Researcher: The target is a DUF3006 domain-containing protein: MEIKVGQYYALESTEEGSTEVNIIKILPNKPNMLDVFVCTETLYIKDGQVCDLYTNDWVKDSIQREATESEIQLFKNTREKMSDLKSYGELVSSE

The starting binder is an antibody Fv, numbered sequentially along each chain: VH: EVQLVQSGAEVKKPGSSVKVSCKASGGTFYYSIISWVRQAPGQGLEWMGGIMLFFGRINYAQKFQGRVTITADESTSTAYMELSSLRSEDTAVYYCARIELTDDGVQPASWGQGTLVTVSS VL: NFMLTQPHSVSESPGKTVTISCTRSSGKISYYYVYWYQQRPGSAPTTVIYRNDKRPSGVPDRFSGSIDSSSNSASLTISGLKTEDEADYYCQSLNIDKVYSVFGGGTKLTVL

Folding the sequences together gives this model.
């Protein structure tokens, strides 16, 4: 699967009794970053609940699939809601 | 080419702590995942925890949460695992294992030679 | 939490083929990397398969790995068995980004 800047993908995990889904939008890599890594904006979903939207770096090979149309819409809707909130950056950086 | 050399065997009393070192040579230490894995006599491999230096991420197996601390010193290319409140059932060979990340992706694991920790009164 | 289940032991004659299974109890095995390790008595493990189906340099091509999504399992296949293949074999499922993994219980391979 070829990973492209501006496109949406997903990572899923079921460990330690929780199901996590991360919907990611690919950003341009930082200068001098190894190609094995990818910069993203990440929508974090735990047990079906949206928890956070934040920037995060991933190992490229951990990306499992393209995001679905509904997942992309959820990402976009969440970003729009968060752009309307004050002090957003500090609140969403915590896990 | 990639080598991991661990500190020597230790004999410990119950209730004490042990700190095992793992010095890496070859490759790029910063782009490594270092895992600690133990093996009790006649038993299988048991993952204890790991550290990803590039992203600054650390995780521990639930069984060891609160007793194990994993650290790394990039300047010496050395990882450490400290296990506290030792019990006789902690007698095992402790291994470090290193997975390097490169532009070609995630690499095969390299293993240290193992460190025997014996816990006896 | 999840488990990786391997058969406790397998045996087969020299020149034949053996398959060692590794079944994941929950979550999709295809979402994570599977590594396979060989361990001879008194020695540290060595990697024979990484990233599901890849061989490190120096590992003979008679070793192969595969993933079966329908049974949620990984397999290590060793063809043309040699007596030197007699060892313990472990699978590992690795979540790279969480720095989290689990080992299977191990399989003792006997070459008769």

What is the site like?

Modeller: It is mostly strands, with a hydrophobic patch around Val36, Phe37 and Val59, and acidic residues including Glu12, Glu15, Glu20, Asp57 and Asp61. All structures and outcomes here are computed predictions, with nothing measured.

Researcher: What does light-chain Y100M do in CDR-L3?

Modeller: Predicted affinity is about the same. Tyrosine rests against target Glu15, while methionine finds no lasting partner, so that contact seems dispensable. The start remains the running best, which only an improved mutant replaces.

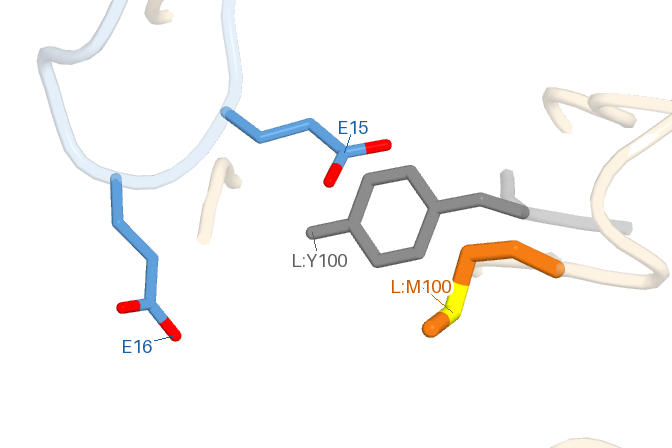
Light-chain Y100M with target Glu15 and Glu16, showing the old side chain in gray, the new in orange and target residues in blue. Throughout, dashed lines are the polar contacts of just the one model drawn; the text follows the consensus of the predictions, so the two can differ.

Researcher: And heavy-chain V106I in CDR-H3 with light-chain N95R in CDR-L3?

Modeller: The pair leaves predicted affinity level. Isoleucine turns a glancing contact with target Asp61 into packing and a backbone hydrogen bond. Arginine replaces asparagine's hydrogen bond to target Glu15 with a salt bridge and bonds to Ser13. However, light-chain Asp97 loses target Val59 and Ser62, perhaps cancelling those gains.

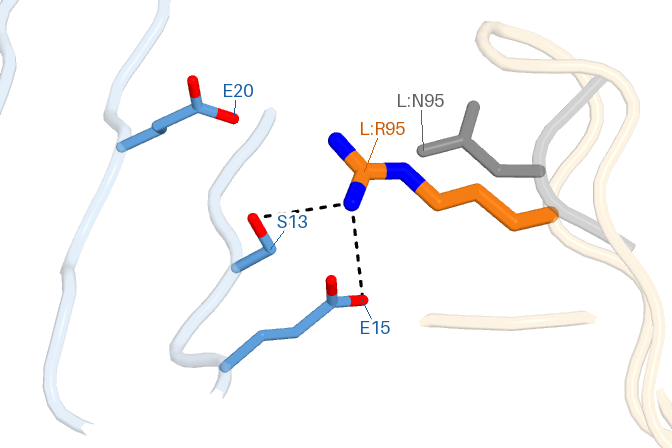
Light-chain N95R with target Ser13, Glu15 and Glu20.

Researcher: What about light-chain K98Y, also in CDR-L3?

Modeller: Predicted affinity hardly moves. The salt bridge to target Glu20 gives way to packing against Ser13 and Glu20 and hydrogen bonds to Glu20 and Asn22, while light-chain Asn95 loses its bond to target Glu15. It looks like an even trade.

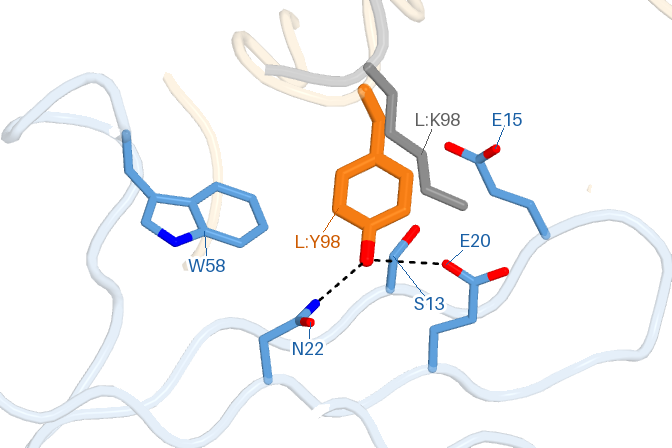
Light-chain K98Y with target Ser13, Glu20 and Asn22.

Researcher: How do heavy-chain Y31R in CDR-H1 and D103E in CDR-H3 fare together?

Modeller: Predicted affinity is lower. Tyrosine normally covers target Leu34 and Phe37, and aspartate bonds to the backbone of target Asp35. Arginine may suit that hydrophobic surface poorly, but the mutant has no reliable modelled arrangement, and neither change is isolated.

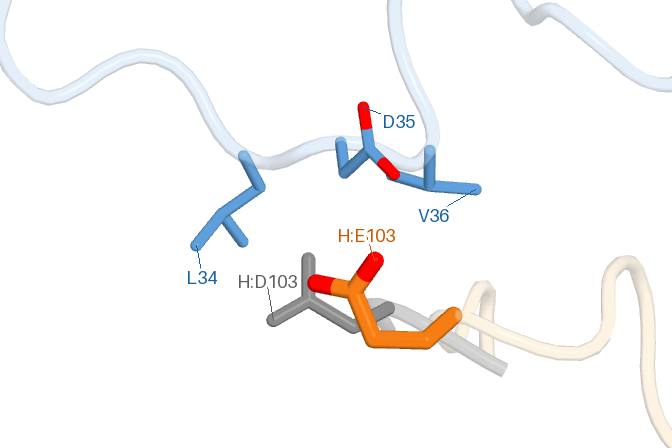
Heavy-chain D103E with target Leu34, Asp35 and Val36.

Researcher: And light-chain G27K in CDR-L1?

Modeller: There is no real shift in predicted affinity. Glycine only grazes target Thr14, whereas lysine lies against it and forms a salt bridge with Glu12. Light-chain Tyr31 loses its contact with that glutamate, which may offset the benefit.

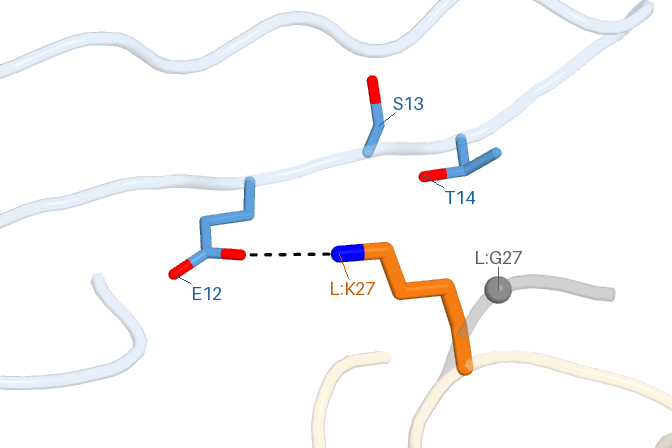
Light-chain G27K with target Glu12, Ser13 and Thr14.

Researcher: What happens with light-chain D97R in CDR-L3?

Modeller: Predicted affinity is far lower. Aspartate nestles against target Trp58 and Val59, hydrogen bonding to Ser62 and the Val59 backbone. The mutant cannot be placed confidently, but a long, positive side chain probably cannot replace this short hydrogen-bond acceptor, even on an acidic target.

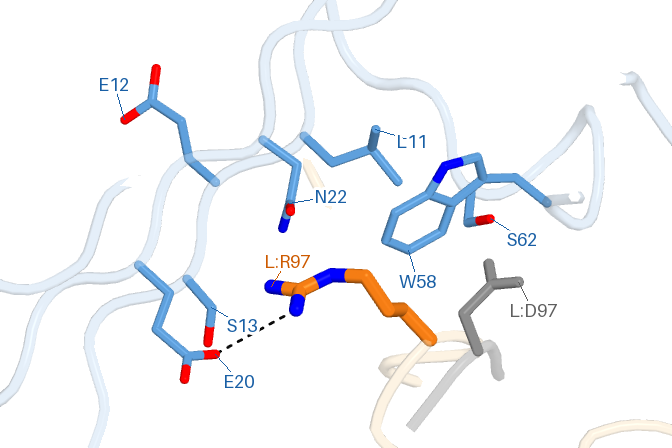
Light-chain D97R with target Glu20, Trp58 and Ser62.

Researcher: And heavy-chain D103S?

Modeller: This mutant matches the running best in predicted affinity. Serine gives up the bond to the backbone of target Asp35 and makes no stable replacement, suggesting that bond contributes little.

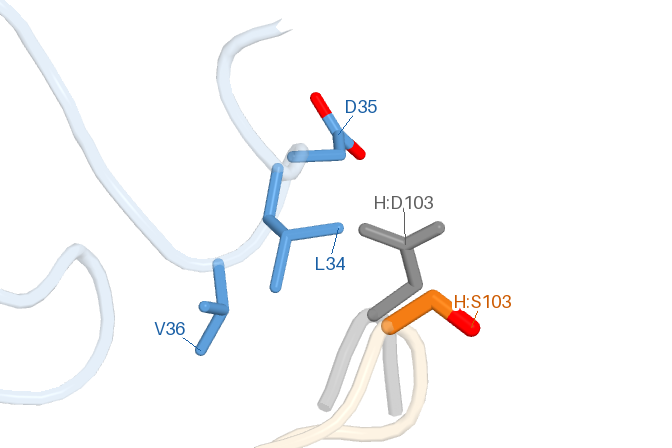
Heavy-chain D103S with target Leu34, Asp35 and Val36.

Researcher: What does heavy-chain F54Y do in CDR-H2?

Modeller: Predicted affinity is far higher, making this the running best. The ring keeps target Phe37, exchanges Met33 for Asp57, and gains a hydrogen bond to Asp57. The added hydroxyl plausibly suits this border between hydrophobic and acidic surface. Nearby, heavy-chain Met52 reaches target Phe37, and heavy-chain Phe55 shifts from target Trp58 to Val59, which heavy-chain Leu101 releases.

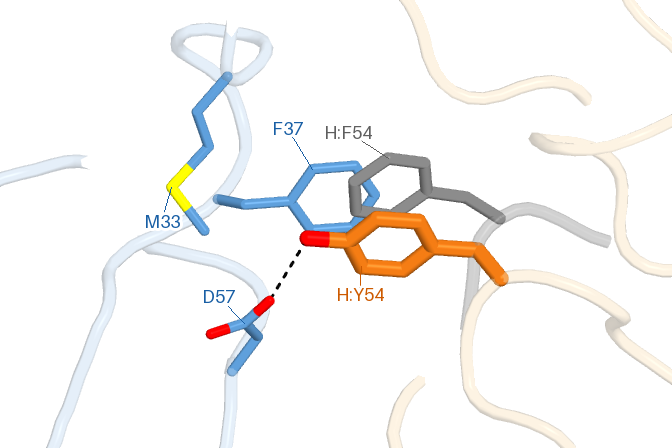
Heavy-chain F54Y with target Met33, Phe37 and Asp57.

Researcher: And heavy-chain M52F in the same loop?

Modeller: Predicted affinity holds steady. Either side chain meets target Phe37, so a ring apparently adds little. Heavy-chain Phe55 regains target Trp58, while light-chain Tyr32 loses its bond to the backbone of target Thr14.

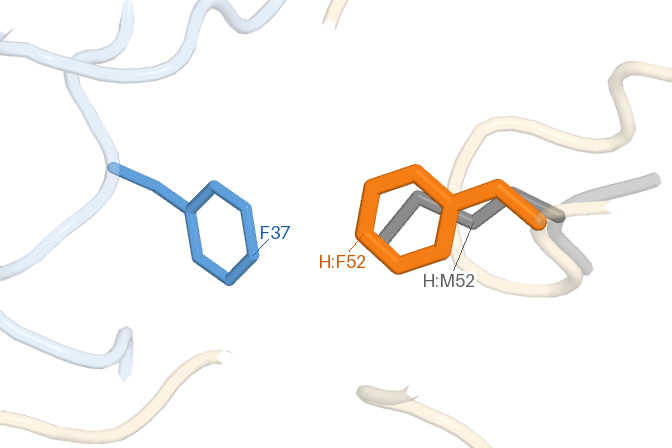
Heavy-chain M52F with target Phe37.

Researcher: What about heavy-chain Y54A together with L101H in CDR-H3?

Modeller: Together they give far lower predicted affinity. Alanine loses tyrosine's hold on target Phe37 and Asp57, and heavy-chain Met52 also leaves that phenylalanine. Histidine touches target Phe37 and Val59 where leucine touches Val36 and Phe37. Both the missing tyrosine and the added polarity could hurt on this hydrophobic patch.

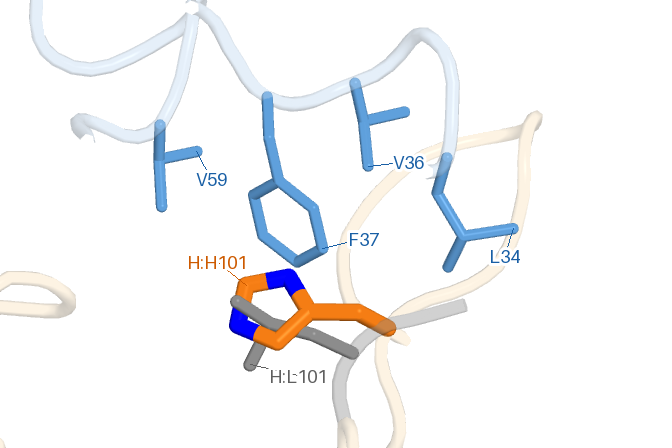
Heavy-chain L101H with target Val36, Phe37 and Val59.

Researcher: How does heavy-chain F55R fare in CDR-H2?

Modeller: Predicted affinity is much lower. Phenylalanine spans target Phe37, Asp57 and Val59, whereas arginine merely brushes Asn56 and Asp57. Heavy-chain Met52 and Tyr54 lose packing too. A complementary charge seems a poor substitute for the ring.

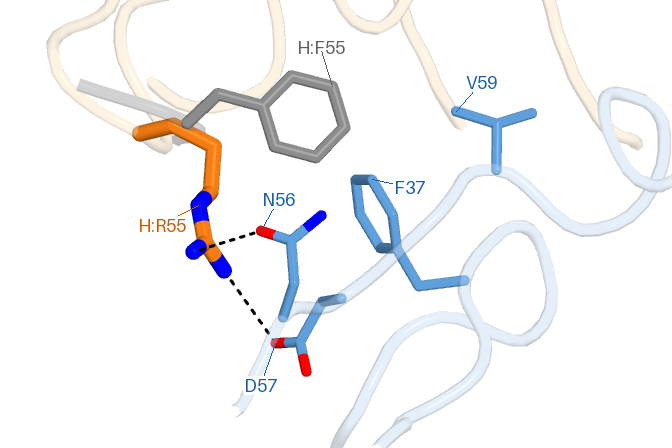
Heavy-chain F55R with target Phe37, Asn56, Asp57 and Val59.

Researcher: And light-chain Y31H with Y33L, both in CDR-L1?

Modeller: Predicted affinity is higher, and both changes join the running best. Histidine keeps tyrosine's contact with target Gln64, adds packing against Glu12, and hydrogen bonds to Gln64 and the Glu12 backbone. Leucine retains only a trace of tyrosine's contact with target Asp61. The new bonds may explain the gain, but the result belongs to the pair.

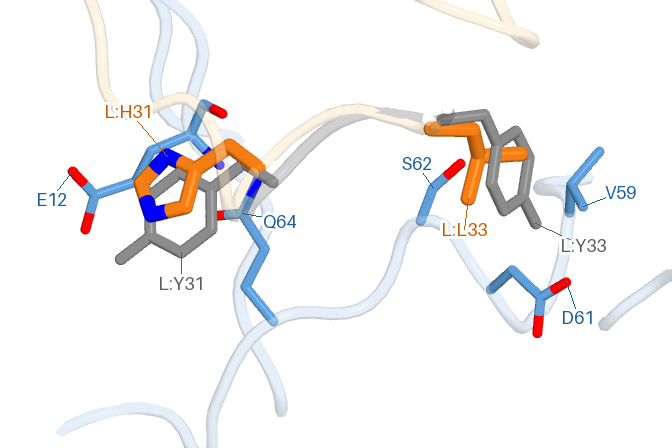
Light-chain Y31H and Y33L with target Glu12, Asp61 and Gln64.

Researcher: What does heavy-chain L101W do?

Modeller: It lowers predicted affinity. In the running best, leucine contacts target Val36, Phe37 and Val59, but tryptophan keeps only the valines. Heavy-chain Asp103 and light-chain Asp97 also lose their bonds to the target backbone, suggesting that the bulk disturbs the surrounding fit.

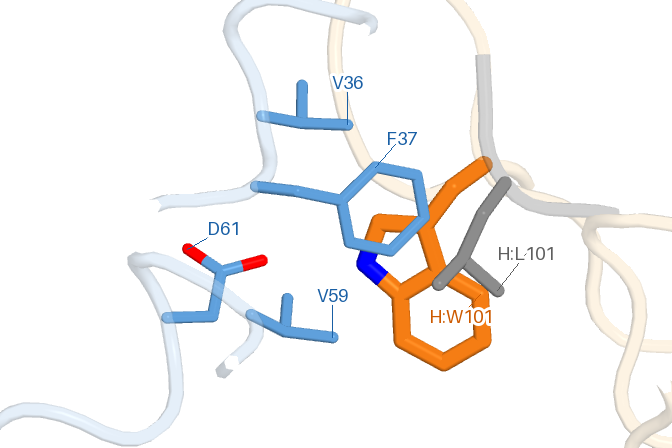
Heavy-chain L101W with target Val36, Phe37 and Val59.

Researcher: And heavy-chain D103N?

Modeller: Predicted affinity is essentially unchanged. Asparagine preserves the bond to the backbone of target Asp35 and adds contact with Leu34. As with serine, the negative charge appears unnecessary.

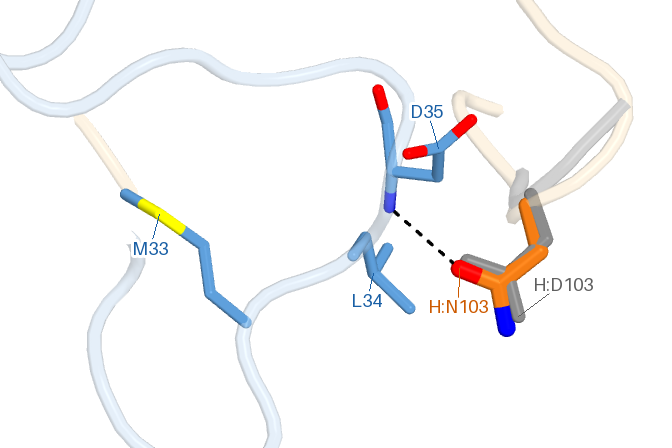
Heavy-chain D103N with target Met33, Leu34 and Asp35.

Researcher: What about heavy-chain L101F with light-chain R51G in CDR-L2?

Modeller: That mutant has far lower predicted affinity. Phenylalanine keeps leucine's partners, but glycine removes the salt bridge to target Asp61, and light-chain Asp97 loses packing against target Val59. The missing bridge is a plausible cause, though the larger ring may contribute.

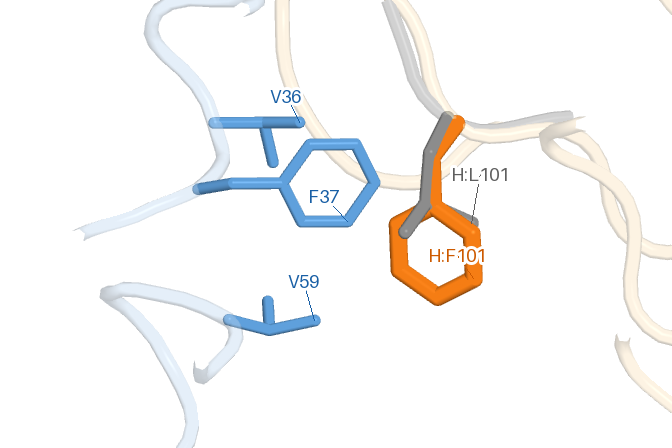
Heavy-chain L101F with target Val36, Phe37 and Val59.

Researcher: How does light-chain Y32H fare in CDR-L1?

Modeller: Predicted affinity stays similar. Tyrosine lies along target Ser13 and Glu15 and bonds to the Thr14 backbone, while histidine just skims Ser13. Light-chain Leu33 settles against target Asp61, but the contacts don't clearly explain the tolerance.

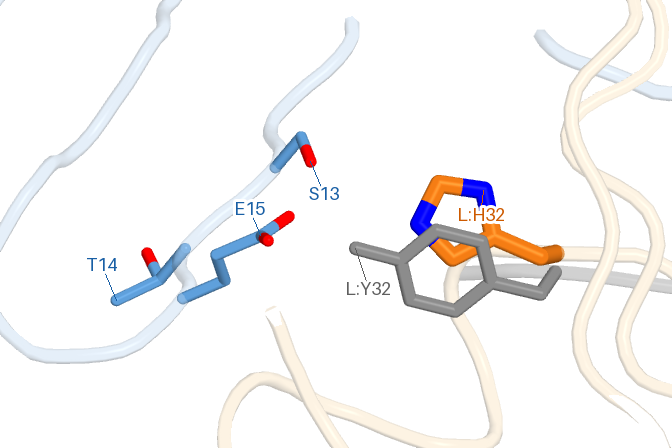
Light-chain Y32H with target Ser13, Thr14 and Glu15.

Researcher: And light-chain L33M?

Modeller: Higher predicted affinity makes this the running best. Methionine rests against target Asp61, which leucine scarcely reaches. Tyrosine also makes that contact, so reach may matter more than methionine's particular chemistry.

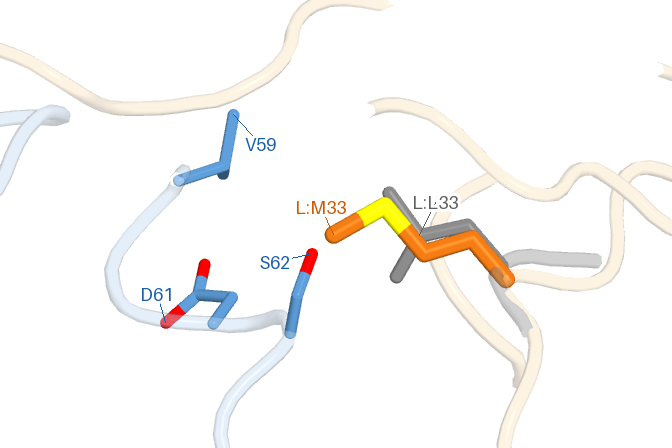
Light-chain L33M with target Val59, Asp61 and Ser62.

Researcher: What does heavy-chain Y54A do alone?

Modeller: Predicted affinity is lower. Alanine loses target Asp57 and hardly reaches Phe37. Heavy-chain Met52 loses its packing, and light-chain Arg24 and His31 lose bonds to target Thr14 and Gln64, respectively. New contacts from heavy-chain Phe55 and Val106 apparently cannot make up for the missing ring and hydroxyl.

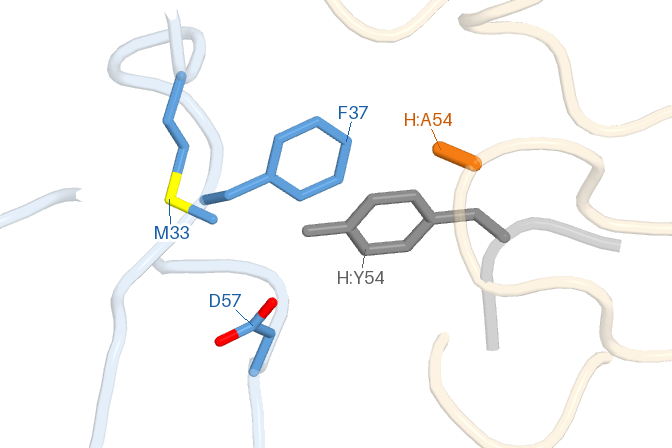
Heavy-chain Y54A with target Met33, Phe37 and Asp57.

Researcher: Which design ranks best overall?

Modeller: The one carrying heavy-chain F54Y and light-chain Y31H and Y33M, whose predicted affinity is far higher than the start's: VH: EVQLVQSGAEVKKPGSSVKVSCKASGGTFYYSIISWVRQAPGQGLEWMGGIMLYFGRINYAQKFQGRVTITADESTSTAYMELSSLRSEDTAVYYCARIELTDDGVQPASWGQGTLVTVSS VL: NFMLTQPHSVSESPGKTVTISCTRSSGKISHYMVYWYQQRPGSAPTTVIYRNDKRPSGVPDRFSGSIDSSSNSASLTISGLKTEDEADYYCQSLNIDKVYSVFGGGTKLTVL

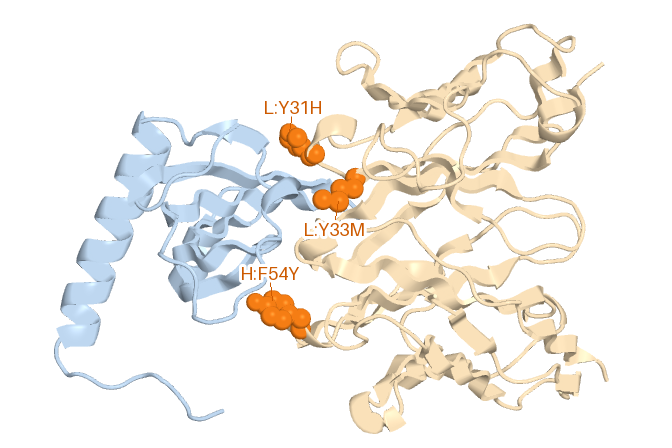
The whole final complex, with the target pale blue, the binder pale orange and side chains that differ from the start as orange spheres.

Researcher: So what does this target want from a binder?

Modeller: The predictions favor covering its hydrophobic patch with heavy-chain Tyr54, whose hydroxyl can also reach target Asp57, aromatic heavy-chain Phe55, and a moderately sized nonpolar residue like heavy-chain Leu101. They favor short, hydrogen-bonding light-chain Asp97 at target Val59 and Ser62, and methionine over leucine at light-chain position 33. Light-chain His31, bonding to target Glu12 and Gln64, and light-chain Arg51, pairing with target Asp61, look useful too, though only paired changes support them.

They disfavor removing the CDR-H2 rings, crowding heavy-chain position 101 with tryptophan, or reversing the charge of light-chain Asp97. Although the site is acidic, no mutant that adds lysine or arginine raises predicted affinity, so fit seems to matter more than extra positive charge.